# A nanobody against a Legionella LuxR-family protein

The target was a putative LuxR-family transcriptional regulator from Legionella, and the sequence used may represent just one domain of it. The binding site spanned several helices, the loop near the N-terminus and a short loop between helices. The binder was a 125-residue nanobody, with its three binding loops called CDR1, CDR2 and CDR3.

Target sequence: MGNNKPNRKQLAEIQALLSDIWIKQPISIDLHLSQQEKQCLYLSAQGKKFKEIANHLNVSQREISQYRQSILQKLKCKTINSAIIVGIRYGEIKAEDLLAAG

Starting nanobody: QVQLVESGGGVVQPGRSLRLSCAASGSTSNLVDEGWYRQAPGKQRELVASILILTGGTNYADSVKGRFTISRDNSKNTMYLQMNSLKPEDTAVYYCYALNVSVSPDGPLLFQLYWGQGTQVTVSS

A model of the two together, with the target as the first chain:
Amino acid sequence: MGNNKPNRKQLAEIQALLSDIWIKQPISIDLHLSQQEKQCLYLSAQGKKFKEIANHLNVSQREISQYRQSILQKLKCKTINSAIIVGIRYGEIKAEDLLAAG
Amino acid sequence: QVQLVESGGGVVQPGRSLRLSCAASGSTSNLVDEGWYRQAPGKQRELVASILILTGGTNYADSVKGRFTISRDNSKNTMYLQMNSLKPEDTAVYYCYALNVSVSPDGPLLFQLYWGQGTQVTVSS
Repeated sequence: MGNNKPNRKQLAEIQALLSDIWIKQPISIDLHLSQQEKQCLYLSAQGKKFKEIANHLNVSQREISQYRQSILQKLKCKTINSAIIVGIRYGEIKAEDLLAAG
Repeated sequence: QVQLVESGGGVVQPGRSLRLSCAASGSTSNLVDEGWYRQAPGKQRELVASILILTGGTNYADSVKGRFTISRDNSKNTMYLQMNSLKPEDTAVYYCYALNVSVSPDGPLLFQLYWGQGTQVTVSS
């Protein structure tokens, strides 16, 4: 699988997003994502593209685009990677859901 | 693959201090974020403190600000949580975590979150 390191620009963007995202969680905050939206966000965090997500959820790619737009709007994020980080920090994507078996 | 091993938990009286350690091993070059969650009985897991690997920036839950300090020794791949002025409400299992970000074969980023097994901290008279 080679060395799949993010480039310097990608790392800077992730670090900036992590610096901008702040979580205060004595109780998990319900961000009002639907189950389909949570699944879409989770699969996006696993590095899946629209087509792969659509096939996994048995929906059209147009529906995935709609889910993505709804997620961004609800989480007040401009990019899916920002939404993933917010989802992790607010508990919409749980630790066990992100780890591959092993 | 990243393995995280916590140590330093125990039973202490209110007002005392503990220092937790989290040693990371394995493929650690793509780690971007590390930190601590805690979970008390009957409560949801909550973020306590985090540190950004590249910048050193830190964040803390309001309930621990001024009492807890997160730090990292990059030469040892070890993160620490200094817990001062401990209170009974700090009683919990403390878990370290690490976030790895890599590029998937098809181009999107892959986020992998690793957890330690937890260390018990009990603050009681």

All structures and outcomes here are model predictions, and experiments might show something different. Residues are numbered sequentially along each chain, without an antibody numbering scheme. Each candidate carried one or more swaps in the nanobody and was compared with the parent sequence, meaning the best design up to that point.

## CDR3 and CDR1 against the target's N-terminal region

The first candidate carried p.Ser102Arg in CDR3, where the serine only grazed the target's Asn4 and Pro6. The result was a predicted loss. The complex could not be modelled reliably, so there were no new contacts to interpret. A long, positive side chain may be a poor match here, since the target has its own positive charge at Lys5.

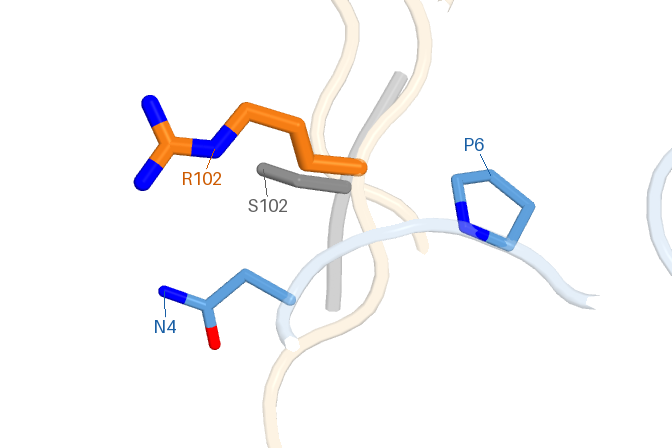
The p.Ser102Arg swap beside target Asn4 and Pro6, with the old side chain in gray, the new one in orange and target residues in blue. In every panel, a dashed line is a polar contact in that particular model; the text counts only contacts that most of the models share.

In CDR1, p.Asp33Glu lengthened an acidic side chain that lay against target Leu18 and formed a salt bridge with target Arg89. The calculation disfavored it, and the nanobody's placement became uncertain. Glutamate keeps the charge and adds only a methylene group, so the chemistry offered no obvious explanation.

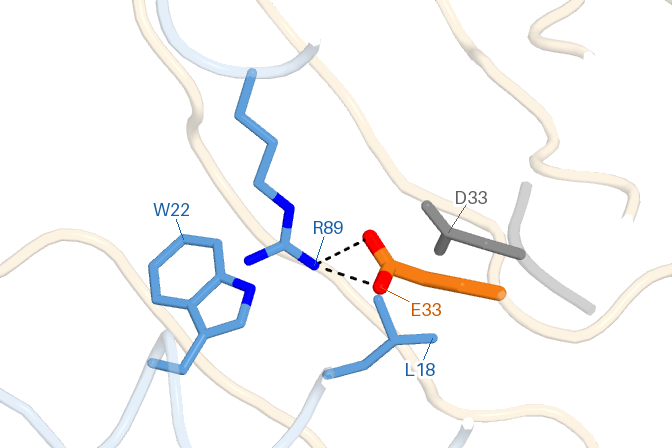
The p.Asp33Glu swap with target Leu18, Trp22 and Arg89.

With p.Ser102Ile, a branched hydrocarbon replaced the serine that brushed the target's Asn4 and Pro6. A large predicted loss followed, again without a dependable model of the complex. Isoleucine may have been awkward for the local backbone, or too greasy for a position beside a polar target loop.

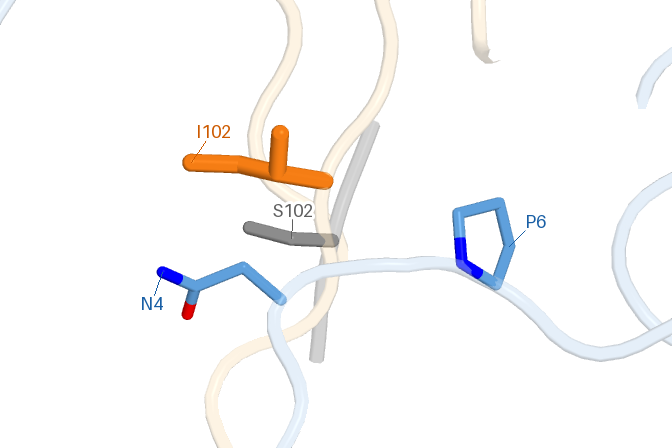
The p.Ser102Ile swap with target Asn4 and Pro6.

The next candidate combined p.Val32His in CDR1 with p.Leu109Gln in CDR3. The backbone of Val32 had hydrogen-bonded to target Gln15, while Leu109 had rested against target Ile14. The pair was disfavored by the calculation, which settled on no clear binding arrangement. Both swaps made a hydrophobic side chain more polar, but neither could be blamed individually. The starting design remained the parent sequence.

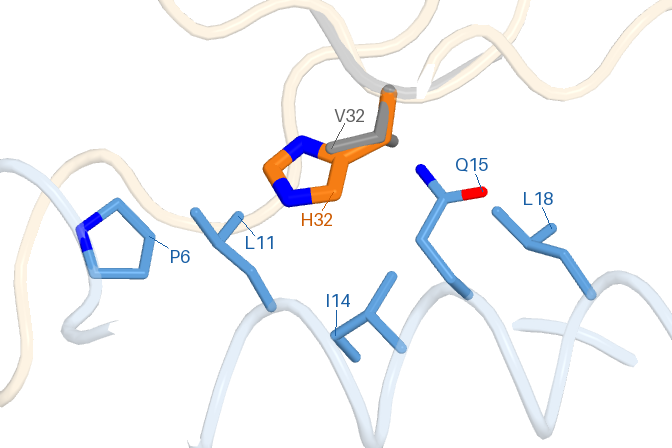
The p.Val32His swap, overlaid on the parent's pose, with target Pro6, Leu11, Ile14, Gln15 and Leu18.

## The base of CDR3 and the Arg89 salt bridge

Two CDR3 leucines changed together in p.Leu110Lys and p.Leu113Met. Leu110 had touched target Gln46, and Leu113 had lain against target Ala95 and Leu98. This candidate gave a predicted gain and became the parent sequence. Lys110 kept the contact with Gln46, whereas Met113 now met target Ile88. Elsewhere, the nanobody's Leu54 reached target Leu11, and its Leu99 reached target Leu18.

Lysine can lay its hydrocarbon stem against a neighbor while leaving its charge in water, and flexible methionine can adapt to an uneven hydrophobic surface. Either property might have helped, but the two swaps were never separated.

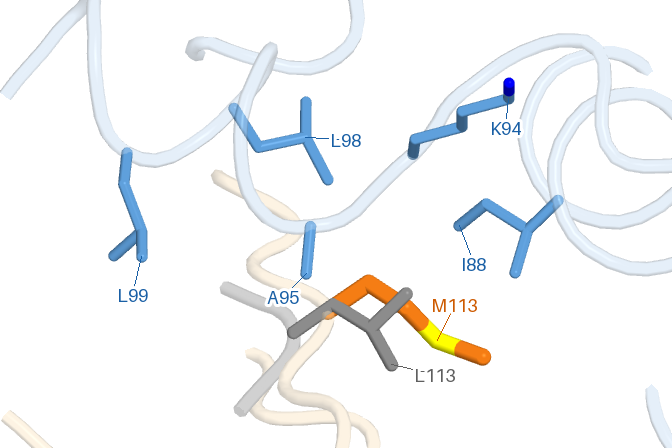
The p.Leu113Met swap with target Ile88, Lys94, Ala95, Leu98 and Leu99.

The swap p.Asp33Glu was then made in this new parent, where Asp33 still touched target Leu18 and paired with target Arg89. This time the calculation favored it, and it was carried forward. Glu33 preserved both interactions. The nanobody's Phe111 picked up contact with target Ile14, while its Val101 lost contact with that residue.

The longer side chain may have suited a subtly different seating of the nanobody, although the contacts do not establish this. The same swap had been a predicted loss in the starting design, so its effect appeared to depend on the rest of the sequence.

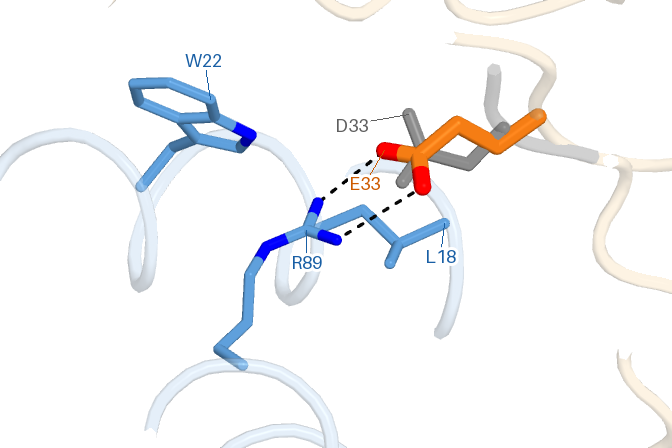
The p.Asp33Glu swap in the parent carrying Lys110 and Met113, with target Leu18, Trp22 and Arg89.

## CDR2 beside the target's Trp22

Asn59 in CDR2 lay against the target's Trp22, and p.Asn59Thr put a branched alcohol in place of its amide. The outcome was a predicted loss. Thr59 still touched the tryptophan, but the nanobody's Ser50 no longer did. The flat amide of asparagine may fit an aromatic ring better than threonine does.

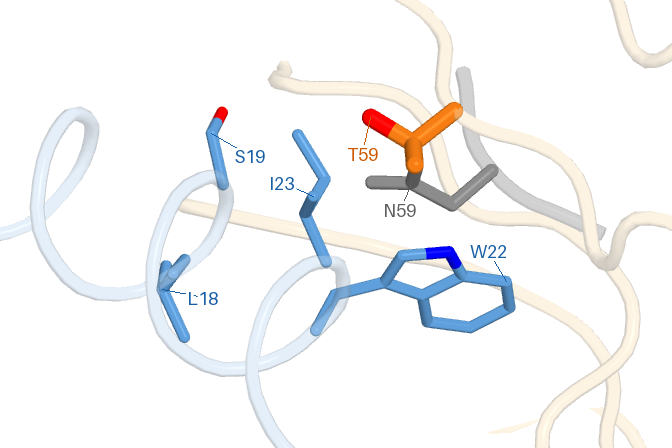
The p.Asn59Thr swap with target Leu18, Ser19, Trp22 and Ile23.

At the same contact with target Trp22, p.Asn59Asp kept the side chain's shape and added a negative charge. It was strongly disfavored by the calculation, and no trustworthy complex emerged. A carboxylate is costly to remove from water, and the face of a tryptophan offers little compensation. Together, these two candidates suggested that both shape and neutrality mattered here.

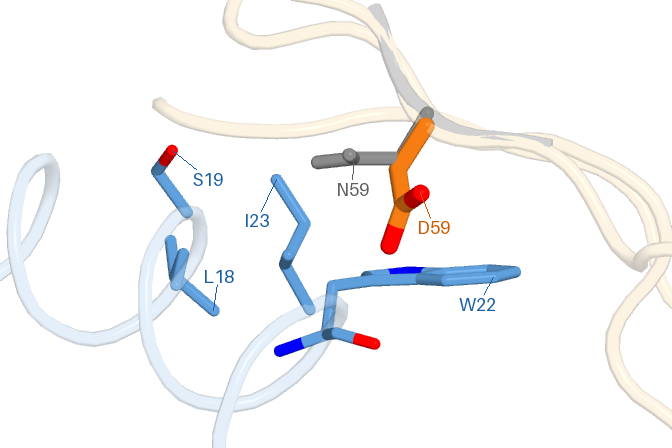
The p.Asn59Asp swap, overlaid on the parent's pose, with target Leu18, Ser19, Trp22 and Ile23.

## Side chains along CDR3 and CDR2

The swap p.Lys110Tyr placed an aromatic ring where the CDR3 lysine touched target Gln46. The calculation disfavored this candidate. Tyr110 maintained that contact without finding another partner, and the nanobody's Ser50 lost touch with target Trp22. A flexible, water-friendly side chain may suit this position better, though the contacts explained little.

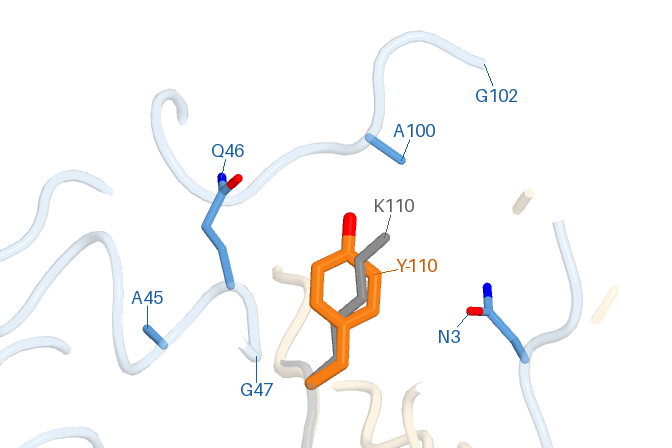
The p.Lys110Tyr swap with target Asn3, Ala45, Gln46, Gly47, Ala100 and Gly102.

Val103 in CDR3 sat against the target's Asn4 and Pro6 and made a backbone-to-backbone hydrogen bond with Asn4. Enlarging it through p.Val103Trp produced a large predicted loss. Trp103 kept the backbone bond and touched target Pro6 and Gln10, but the nanobody shifted on the target. Its Ser104 lost a hydrogen bond to the backbone of target Gly47, its Asp106 stopped resting on target Lys49, and its Ser50 left target Trp22. Making room for the indole ring probably disturbed the fit across the site.

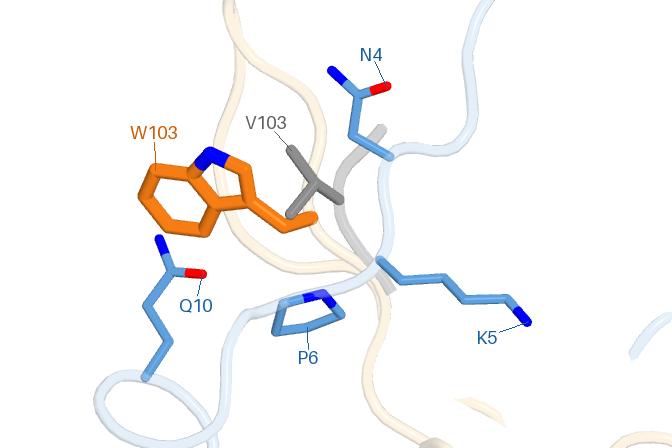
The p.Val103Trp swap with target Asn4, Lys5, Pro6 and Gln10.

In CDR2, p.Ser50Leu replaced the small polar residue adjoining target Trp22 with a larger hydrophobic one. This brought a predicted loss. Leu50 met target Ile23 and Arg89 instead, and the surrounding contacts rearranged. The nanobody's Asn30, Val32 and Leu52 gained target Lys5, Leu18 and Ser19, respectively. Meanwhile, its Leu47, Leu52 and Leu99 lost target Arg89, Gln15 and Leu18, respectively. The extra bulk seems to have exchanged established contacts for less useful ones.

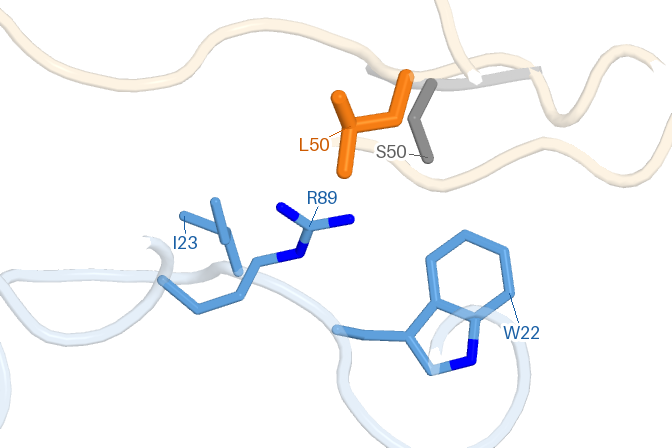
The p.Ser50Leu swap with target Trp22, Ile23 and Arg89.

Another candidate carried p.Ser102Glu, at a CDR3 serine that by now rested against target Asn4. The prediction was essentially unchanged, and the parent sequence was retained. Glu102 kept the contact and added a hydrogen bond to Asn4, while the nanobody's Ser50 lost target Trp22. An exposed hydrogen bond often yields little because it replaces bonds to water.

Glutamate's acceptance suggested that size alone did not explain the arginine and isoleucine results, although those came from an earlier parent. It also showed that Ser50 could leave Trp22 without a net predicted penalty.

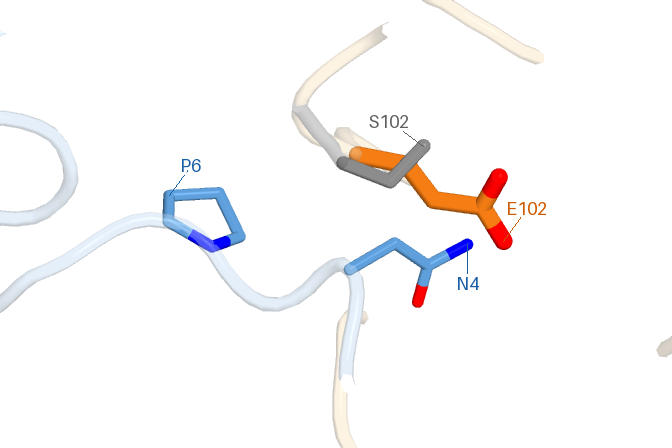
The p.Ser102Glu swap with target Asn4 and Pro6.

Leu109 in CDR3 now touched both Pro6 and Ile14 of the target, and p.Leu109Phe replaced it with an aromatic residue. The swap was disfavored by the calculation. Phe109 contacted target Gln10, Ile14 and Asn81, and the nanobody's Val101 regained Ile14. However, the nanobody's Ser104 lost its hydrogen bond to target Gly47, its Asp106 no longer leaned on target Lys49, and its Ser50 lost target Trp22. As with Trp103, a larger ring may have pulled CDR3 away from the target's Gly47–Lys49 loop.

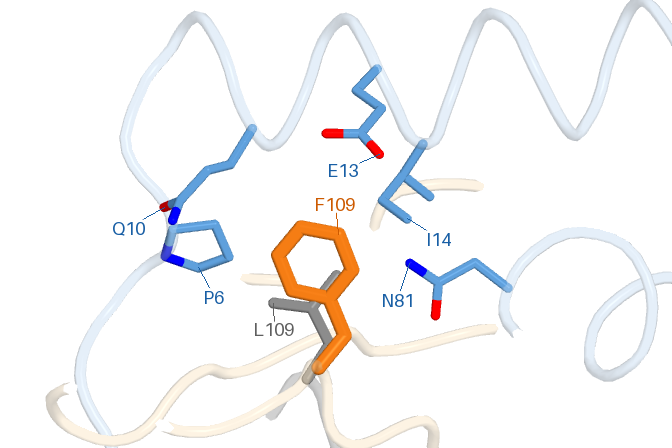
The p.Leu109Phe swap with target Pro6, Gln10, Glu13, Ile14 and Asn81.

## CDR3 against the target's central and later helices

The swap p.Asp106Ser removed a negative charge from CDR3. Asp106 had rested on target Lys49 and hydrogen-bonded to it through the backbone, but it also sat close to the negative target Glu52. A predicted gain made this candidate the parent sequence. Ser106 stayed against Lys49, without the backbone bond, and formed a hydrogen bond with Glu52. Relief of charge repulsion, the new bond, or both could have been responsible.

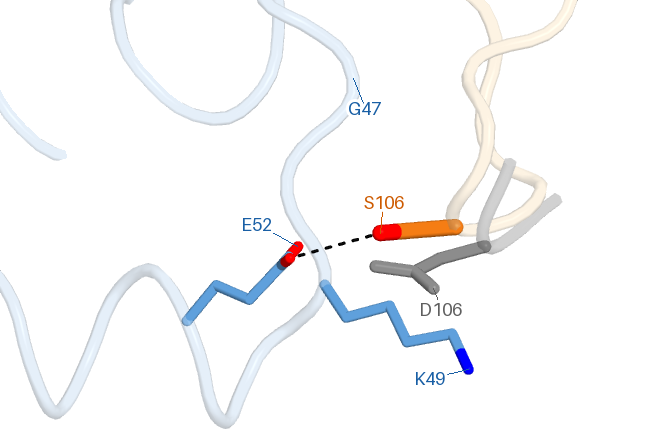
The p.Asp106Ser swap with target Gly47, Lys49 and Glu52.

Next, p.Ser106Ala removed the hydroxyl that bonded to target Glu52 from the residue lying against target Lys49. The calculation rated the two about equally, so serine stayed. Ala106 touched Lys49 and restored the backbone hydrogen bond to it, but made no bond to Glu52. Because both small neutral residues served, the earlier predicted gain most likely came from removing the charge.

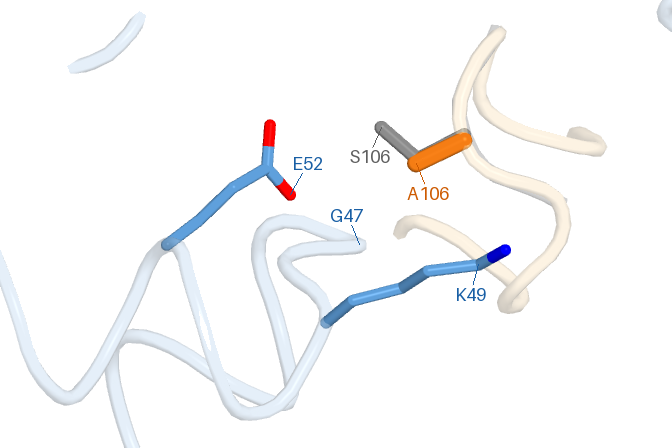
The p.Ser106Ala swap with target Gly47, Lys49 and Glu52.

Phe111 in CDR3 nestled among the target's Ile14, Ala45, Asn81, Ile84 and Ile85, and its backbone hydrogen-bonded to that of Ala45. Replacing it through p.Phe111Pro led to a large predicted loss, with no well-defined complex. Proline lacks the aromatic bulk to fill this pocket, has no backbone NH to donate, and constrains the loop. Any of these differences could have contributed.

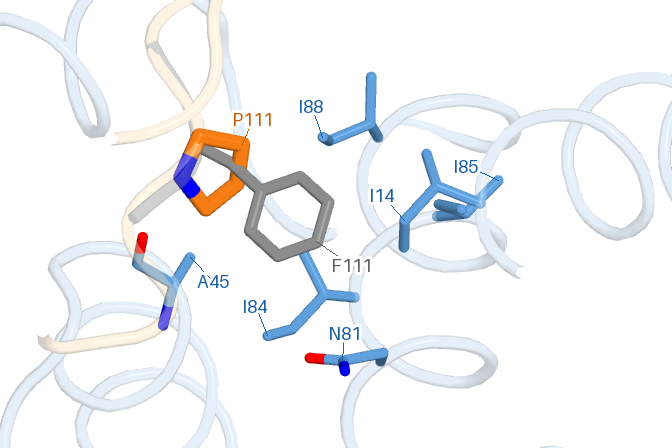
The p.Phe111Pro swap, overlaid on the parent's pose, with target Ile14, Ala45, Asn81, Ile84, Ile85 and Ile88.

## The interface as a whole

The best design carried p.Asp33Glu, p.Asp106Ser, p.Leu110Lys and p.Leu113Met. It represented a large predicted gain over the starting nanobody, and its interface was modelled with confidence.

Final nanobody: QVQLVESGGGVVQPGRSLRLSCAASGSTSNLVEEGWYRQAPGKQRELVASILILTGGTNYADSVKGRFTISRDNSKNTMYLQMNSLKPEDTAVYYCYALNVSVSPSGPLKFQMYWGQGTQVTVSS

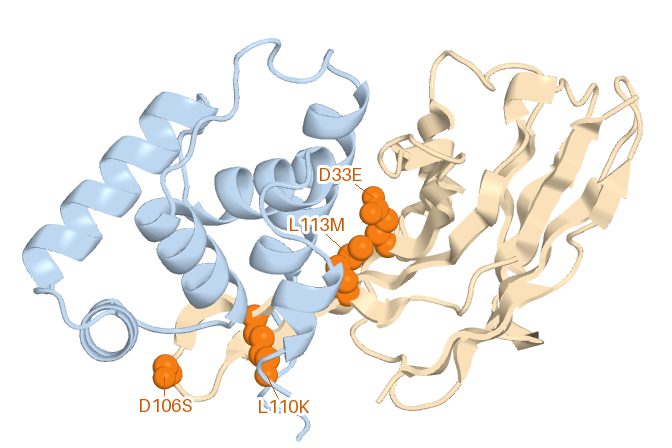
The final complex, with the target in pale blue, the nanobody in pale orange and side chains that differ from the start as orange spheres.

The predictions favored a CDR3 anchored by nanobody Phe111 in the target's largely hydrophobic pocket, with its backbone bonded to target Ala45. Around this anchor, they preferred moderately sized aliphatic residues: Val103 against target Asn4 and Pro6, and Leu109 against target Pro6 and Ile14. Nanobody Lys110 beside target Gln46 and Met113 against target Ile88 and Leu98 were favored as a pair.

At the polar contacts, the calculation favored a small neutral residue at nanobody position 106, near target Glu52. It also preferred an acid at position 33 facing target Arg89, with glutamate ahead once Lys110 and Met113 were present. Beside target Trp22, the nanobody's neutral Asn59 and small Ser50 did best, while position 102 accepted serine or glutamate.

The predictions argued against large rings at nanobody positions 103, 109 and 110, negative charge at 59 or 106, leucine at 50, arginine or isoleucine at 102, and proline at 111. Added bulk was disfavored even when it made new contacts, particularly when it loosened CDR3 from the target's Gly47–Lys49 loop.